User: The target is a tetratricopeptide repeat protein.

Target sequence: MKTDPNNDIVKLCAQGMNLEGEGKNEEALKLFQQAWNLATNAKEKFIAAHYVARQQKNVSDKLKWDETALNLALEINEDDIKGTYPSLYLNIGKCYEDLNDLDKAKKHYQLALSYTGFLSNDGYGEMIKSGIENGINRVTE

Starting minibinder sequence: MTLHEIKRKLYGLAPVVAGSERAEFLVFFITDAIDWVDWSIDQVENKGAPAEEPTRIAARILETLERLAAQ

This is the structural model for those sequences.
């Protein structure tokens, strides 16, 4: 999957990440929301939704945006995007755990686990697998 | 390098991966890595965990993402 390096959506999200790294969360959200408003295709909307979710203070709103990102990724349905499925389901699982819906949290962590075959065999992939297993353990009893 | 310095470097990768062939994929990996580093900082600073092992792991994650961003 190729991305135009001059893409305005990607630039806004990168600028917002700089602001997030400086602790300027409200300003980062404004840029992420702008990216969402400018997005014109599924890939751009997918990127923007993921970043908007990062700056939601309300877990229910974060969940709504994380689900939007997942649904867009499933719509894109390209092999390159499938590597994001474990992270997308993990994020939703965390939201349900924070909402104390442990059955749905467990379901989403198990879905995340089912897609780990798309992860590379490297330190990043092992980090994601560990996060999923830890999530399952926290909500299983 | 400290966990805080690694976190700052992970944020600095966002514009680099924005120009990459796999930008959508790498953007999620960077944010996941940042979240893991934040969790590690909490364990070290608030829960008394030793810093050496999580710092070494975080440095390896950063190196992996830098390599992927350069492809």
């Amino acid at each position: 999957m190729k991305t135009d390096p001059n893409n305005d959506i990607v630039k806004l999200c990168a600028q917002g990440m700089n602001l997030e790294g400086e602790g300027k969360n409200e300003e980062a959200l404004k840029l992420f929301q702008q990216a969402w408003n400018l997005a014109t295709n599924a890939k751009e909307k997918f990127i923007a939704a993921h970043y908007v979710a990062r700056q939601q203070k309300n877990v229910s709103d974060k969940l709504k945006w994380d689900e939007t990102a997942l649904n867009l990724a499933l719509e894109i349905n390209e092999d390159d995007i499938k590597g994001t499925y474990p992270s997308l389901y993990l994020n939703i699982g965390k939201c349900y755990e924070d909402l104390n819906d442990l059955d749905k949290a467990k379901k989403h962590y198990q879905l995340a686990l089912s897609y780990t075959g798309f992860l590379s065999n490297d330190g990043y992939g092992e980090m994601i697998k560990s996060g999923i297993e830890n999530g399952i353990n926290r909500v299983t009893e | 390098m400290t966990l805080h310095e690694i976190k700052r470097k992970l944020y600095g990768l966002a514009p680099v991966v924005a120009g990459s062939e796999r930008a959508e994929f790498l953007v999620f990996f960077i944010t996941d890595a940042i979240d893991w580093v934040d969790w590690s900082i909490d364990q070290v600073e608030n829960k008394g965990a030793p810093a050496e092992e999580p710092t070494r792991i975080a440095a390896r994650i950063l190196e992996t993402l830098e390599r992927l961003a350069a492809q």

Advisor: Every structure and binding outcome here is a computed prediction, not a measurement.

User: If the binder carries Asp32Phe and Ile34Asp, does its predicted binding get stronger?

Advisor: No, it is predicted to weaken, so the starting design stays. Binder Asp32 hydrogen-bonds to target Ser87 and Tyr124, whereas phenylalanine only rests against His50 and Ser87. Also in the binder's second helix, Asp34 gains a salt bridge to target Arg54. The lost hydrogen bonds may outweigh that gain, though either mutation could be responsible.

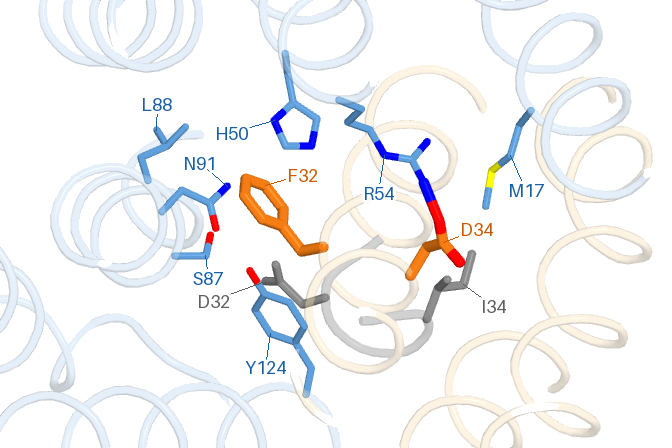
Asp32Phe and Ile34Asp, with old side chains gray, new ones orange, and target residues, including Arg54, Ser87 and Tyr124, blue. These views use one predicted model apiece and draw its polar contacts as dashes; the text follows the consensus of the predictions, so the two can differ.

User: Do Phe29Lys and Asp32Asn bring about stronger predicted binding than that of the running best?

Advisor: Yes, stronger binding is predicted, and both carry forward. Binder Asn32 keeps the hydrogen bonds to target Ser87 and Tyr124, while Lys29 lies against that tyrosine as phenylalanine does. A neutral amide may be easier to bury than aspartate's charge, but neither mutation can be credited alone.

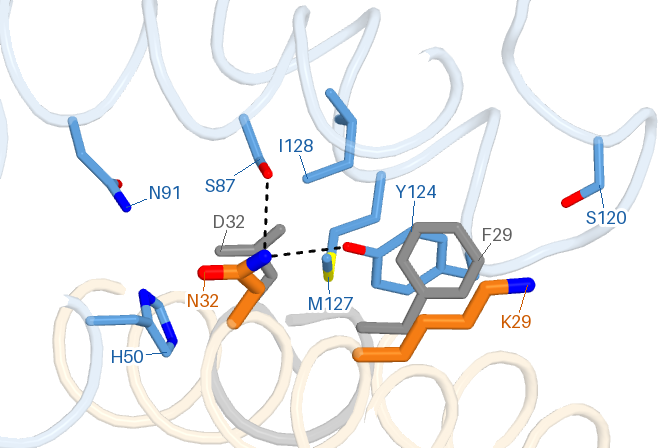
Phe29Lys and Asp32Asn near target Ser87 and Tyr124.

User: Is the variant with Tyr11Lys and Lys29Ile a stronger or weaker binder in the predictions?

Advisor: Far weaker, as modelled, so both are dropped. In the binder's first helix, Tyr11 covers target Met17, Glu20 and Gly21 and hydrogen-bonds to Glu20, while binder Lys29 meets target Tyr124. The variant cannot be placed reliably, so its contacts are unknown. Losing the tyrosine is one plausible cause.

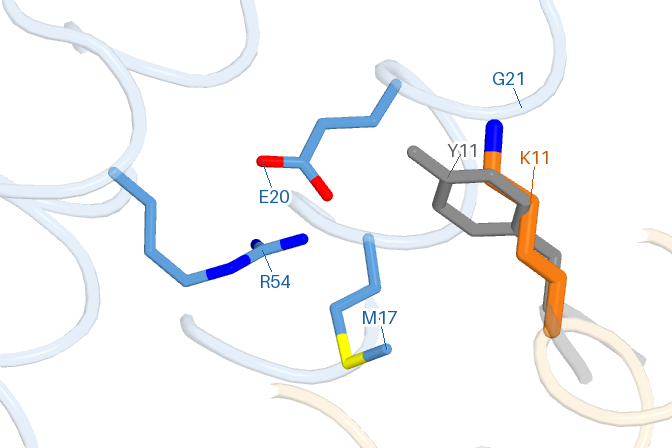
Tyr11Lys near target Met17, Glu20 and Gly21.

User: With Lys29Arg and Arg60Phe, would binding be expected to strengthen?

Advisor: No, it is expected to weaken, and neither is kept. Binder position 29 touches target Tyr124 either way. In the third helix, Arg60Phe trades a salt bridge with target Glu126 for contact with Gly123. That may be a poor exchange, although Lys29Arg could also contribute.

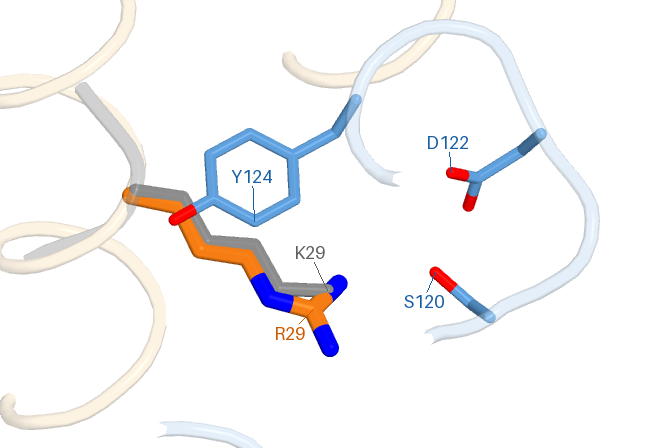
Lys29Arg near target Asp122 and Tyr124.

User: Does Trp36Phe improve predicted binding?

Advisor: No, computed binding about matches the running best, so Trp36 stays. Either ring sits against target Met127, which suggests that the smaller aromatic serves this nonpolar contact about as well.

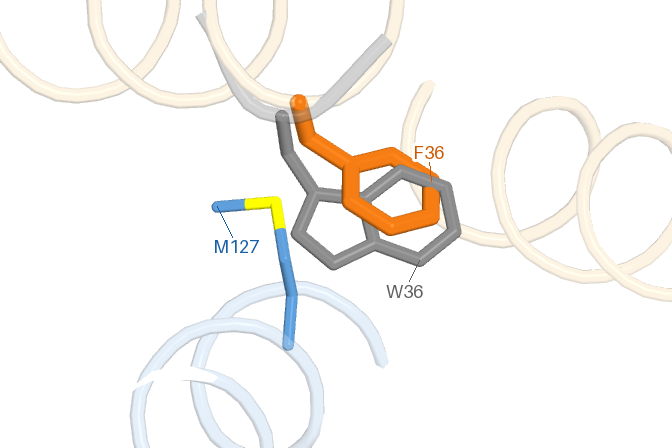
Trp36Phe beside target Met127.

User: Is the Phe28Val and Asp35Trp variant predicted to be stronger or weaker?

Advisor: Neither, it is modelled about on par and is set aside. Binder Val28 retains phenylalanine's contacts with target Phe46, His50 and Thr84 but not Leu88. Asp35Trp gives up a salt bridge to target Arg54 and leans on Lys94 instead. Both mutations may be tolerated, or their effects may cancel.

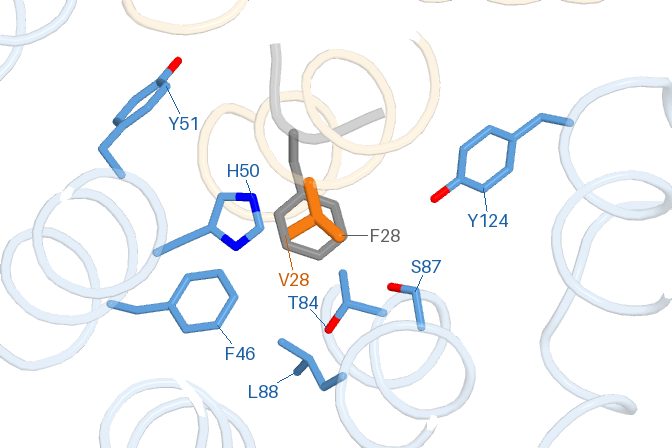
Phe28Val among target Phe46, His50, Thr84 and Leu88.

User: If the binder carries Glu21Gly and Asn32Glu, does modelled binding get stronger?

Advisor: No, it weakens in the prediction, so neither stays. Glu21Gly, in a binder loop, loses most of its contact with target Pro5. Binder Glu32 hydrogen-bonds to target Asn91 instead of Ser87 and Tyr124. The longer, charged side chain may suit those hydroxyls poorly, and glycine may also loosen the loop.

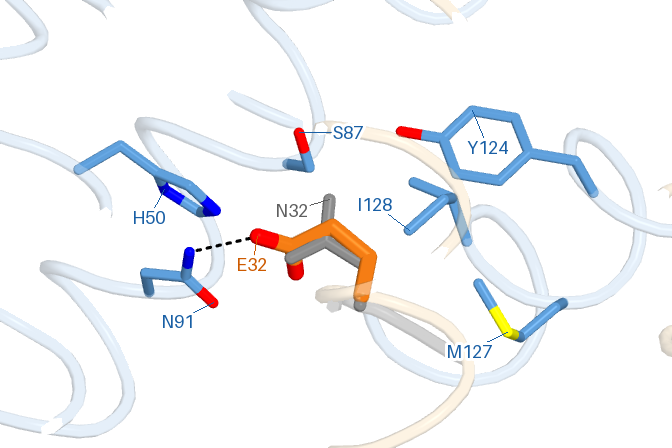
Asn32Glu near target Ser87, Asn91 and Tyr124.

User: Does Ile61Ala bring about stronger computed binding?

Advisor: Yes, far stronger binding is predicted, making this the running best. Both side chains touch target Met127 from the binder's third helix, but with alanine the second helix gains contacts. Binder Ala33 meets Met127, Trp36 hydrogen-bonds to that methionine's backbone, and Asn32 hydrogen-bonds to target Asn91. Removing bulk probably lets the binder settle closer.

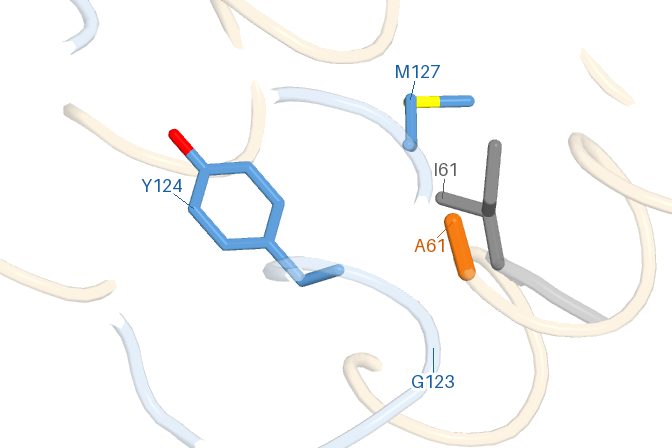
Ile61Ala near target Gly123, Tyr124 and Met127.

User: On this background, is Trp36Phe predicted to be stronger or weaker?

Advisor: Neither, it is computed to be about level, so tryptophan remains. Phenylalanine still touches target Met127 but lacks the ring NH that bonds to its backbone. Binder Asn32 also loses its bond to target Asn91, suggesting that neither bond is essential.

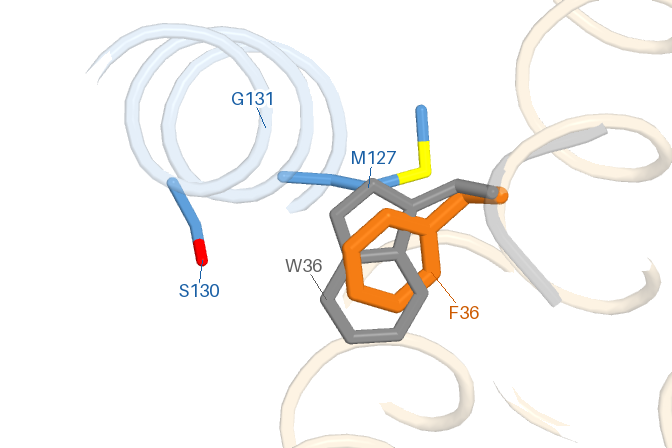
Trp36Phe near target Met127, Ser130 and Gly131.

User: With Ala33Ile, would predicted binding get stronger?

Advisor: No, it is expected to stay about the same, and Ala33 is retained. Isoleucine reaches target Tyr124 as well as Met127, but the binder's first helix loses contacts with target Met17 and Asn18, perhaps offsetting the gain.

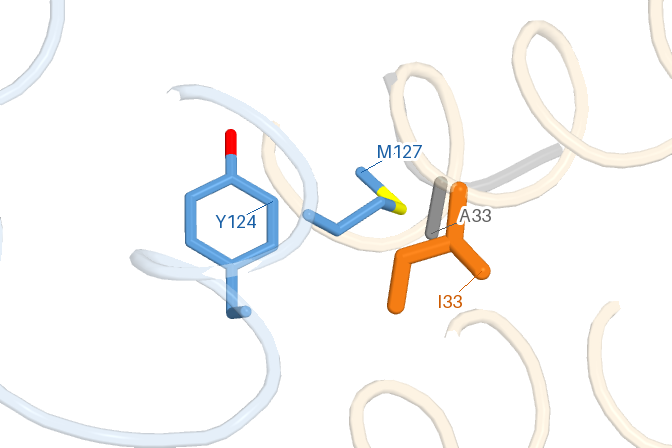
Ala33Ile beside target Tyr124 and Met127.

User: Do Phe25Trp and Phe28Tyr strengthen modelled binding?

Advisor: No, the prediction roughly matches the running best, which stands. Phe25Trp keeps target Ile81 and Thr84 while exchanging Asp80 for Lys43 and Phe46. Phe28Tyr adds hydrogen bonds to target Ser87 and the Thr84 backbone but loses Leu88. Such bonds may only repay the cost of taking a hydroxyl out of water.

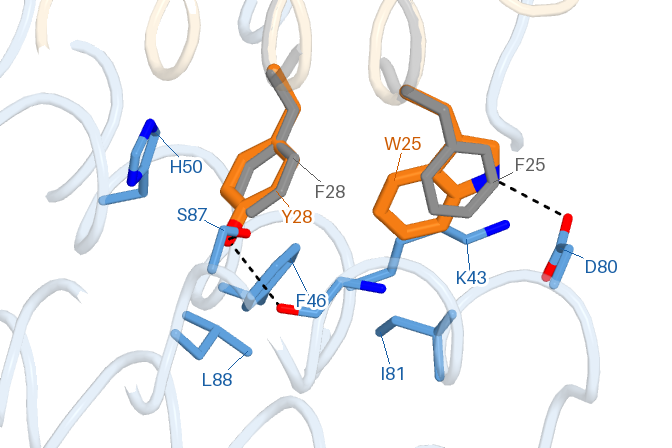
Phe25Trp and Phe28Tyr near target Phe46, Thr84 and Ser87.

User: Is the Pro15Ser and Ala58Thr variant expected to bind more strongly or more weakly?

Advisor: About equally, by prediction, so neither is adopted. Binder Ser15 hydrogen-bonds to target Asn18, which proline simply touches, and binder position 58 only grazes target Met127 either way. Contacts elsewhere come and go with no evident net benefit.

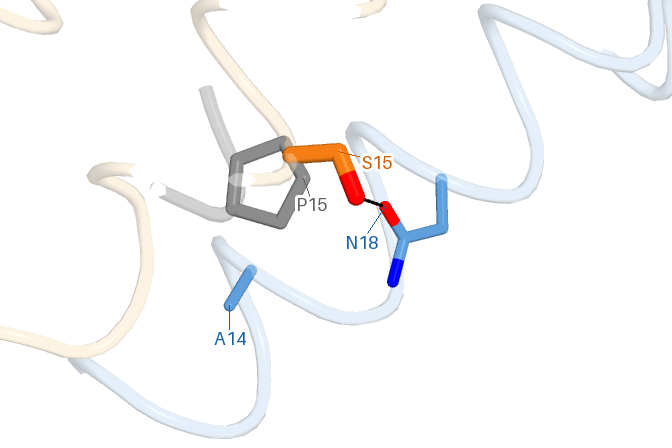
Pro15Ser near target Ala14 and Asn18.

User: If the binder carries Glu24Ala, does computed binding get stronger?

Advisor: No, it is predicted to stay about the same, leaving the running best unchanged. Alanine keeps the contact with target Ile47 but loses the salt bridge to Lys43, so that charge pair appears to add little.

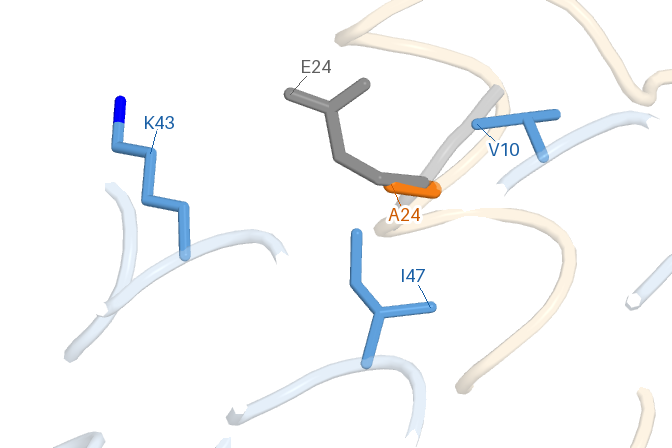
Glu24Ala near target Val10, Lys43 and Ile47.

User: Do Ala14Val and Glu24Ala together bring about stronger predicted binding?

Advisor: Yes, modelled binding is stronger, and both carry forward. In the binder's first helix, Val14 touches the target's Ala14 in addition to Met17. Binder Ala24 now meets target Thr3 and Val10 instead of Lys43 and Ile47, and binder Glu21 forms a backbone hydrogen bond with target Thr3. Since Glu24Ala alone changes little, valine's added nonpolar bulk probably matters, by itself or in combination.

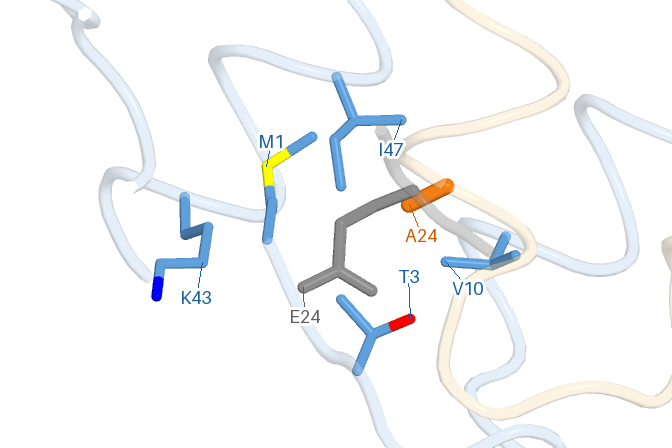
Glu24Ala near target Thr3, Val10 and Ile47.

User: Is Arg60Asn modelled as stronger or weaker than the running best?

Advisor: Neither, its predicted binding is about on par, so Arg60 stays. In this design the arginine only brushes target Gly123 and Glu126, and asparagine just skims Gly123, so there seems little to lose.

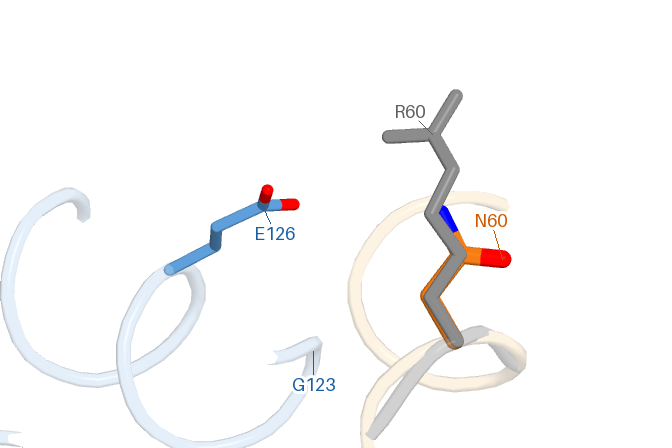
Arg60Asn near target Gly123 and Glu126.

User: With Phe25Trp alone, would binding be expected to strengthen?

Advisor: No, computed binding stays about the same, and Phe25 remains. The larger ring keeps target Met1 and also reaches Gly83 and Thr84. The contacts do not explain why this brings no gain.

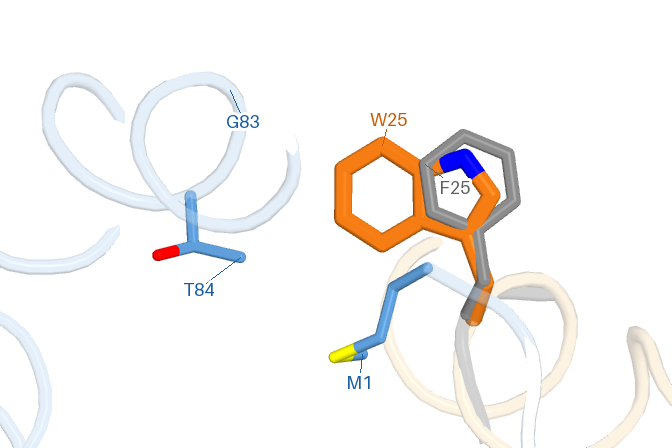
Phe25Trp near target Met1, Gly83 and Thr84.

User: Do Phe25Ile and Arg60Asn give stronger predicted binding?

Advisor: No, the prediction is about level with the running best, so neither is kept. Binder Ile25 touches target Met1 as phenylalanine does, and position 60 remains peripheral. A salt bridge appears between binder Arg56 and target Glu126, without evident benefit.

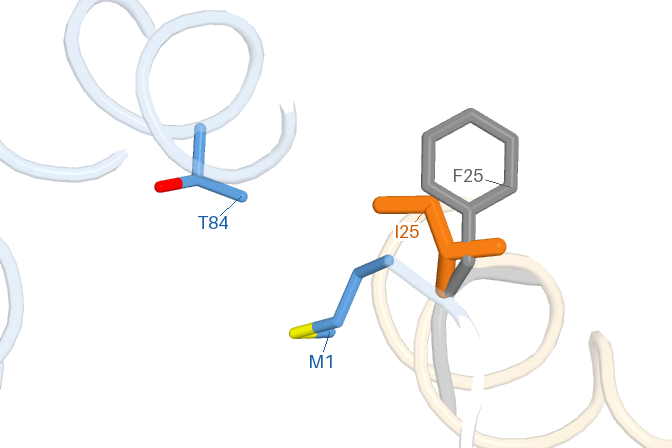
Phe25Ile near target Met1 and Thr84.

User: Which design is best overall?

Advisor: The one carrying Ala14Val, Glu24Ala, Phe29Lys, Asp32Asn and Ile61Ala, which is predicted to bind far better than the start, with a confidently modelled interface.

Its sequence: MTLHEIKRKLYGLVPVVAGSERAAFLVFKITNAIDWVDWSIDQVENKGAPAEEPTRIAARALETLERLAAQ

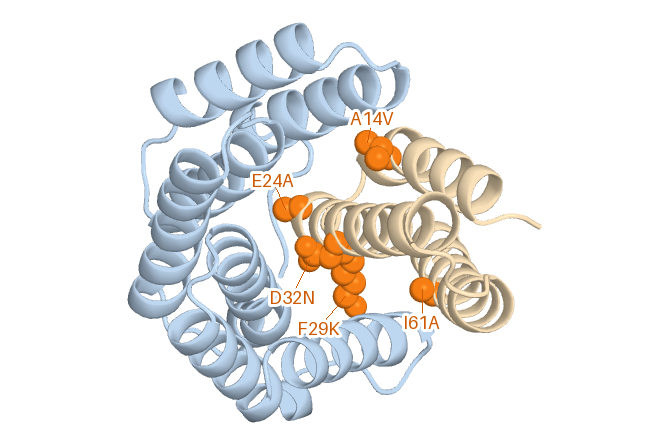
The final complex, with the target pale blue, the binder pale orange and side chains that differ from the start as orange spheres.

User: What does this target want from a binder?

Advisor: The predictions most clearly favor a small side chain at binder position 61, facing target Met127, with an aromatic at 36 alongside. In the first helix, they favor Tyr11 and a compact nonpolar Val14 around target Met17.

The binder's second helix carries most of the interface. Its favored arrangement has neutral Asn32 hydrogen-bonding to target Ser87 and Tyr124, with binder Lys29 against that tyrosine. Binder Phe28 sits among target Phe46, His50 and Leu88, and binder Thr31 and Asp35 offer polar partners to target His50 and Arg54. Binder positions 24, 25 and 33 tolerate alternatives.

The predictions argue against isoleucine's bulk at 61 and, less certainly because the mutations come paired, against phenylalanine or glutamate at 32 and lysine at 11. They give no reward for simply enlarging the side chains at 25 or 33.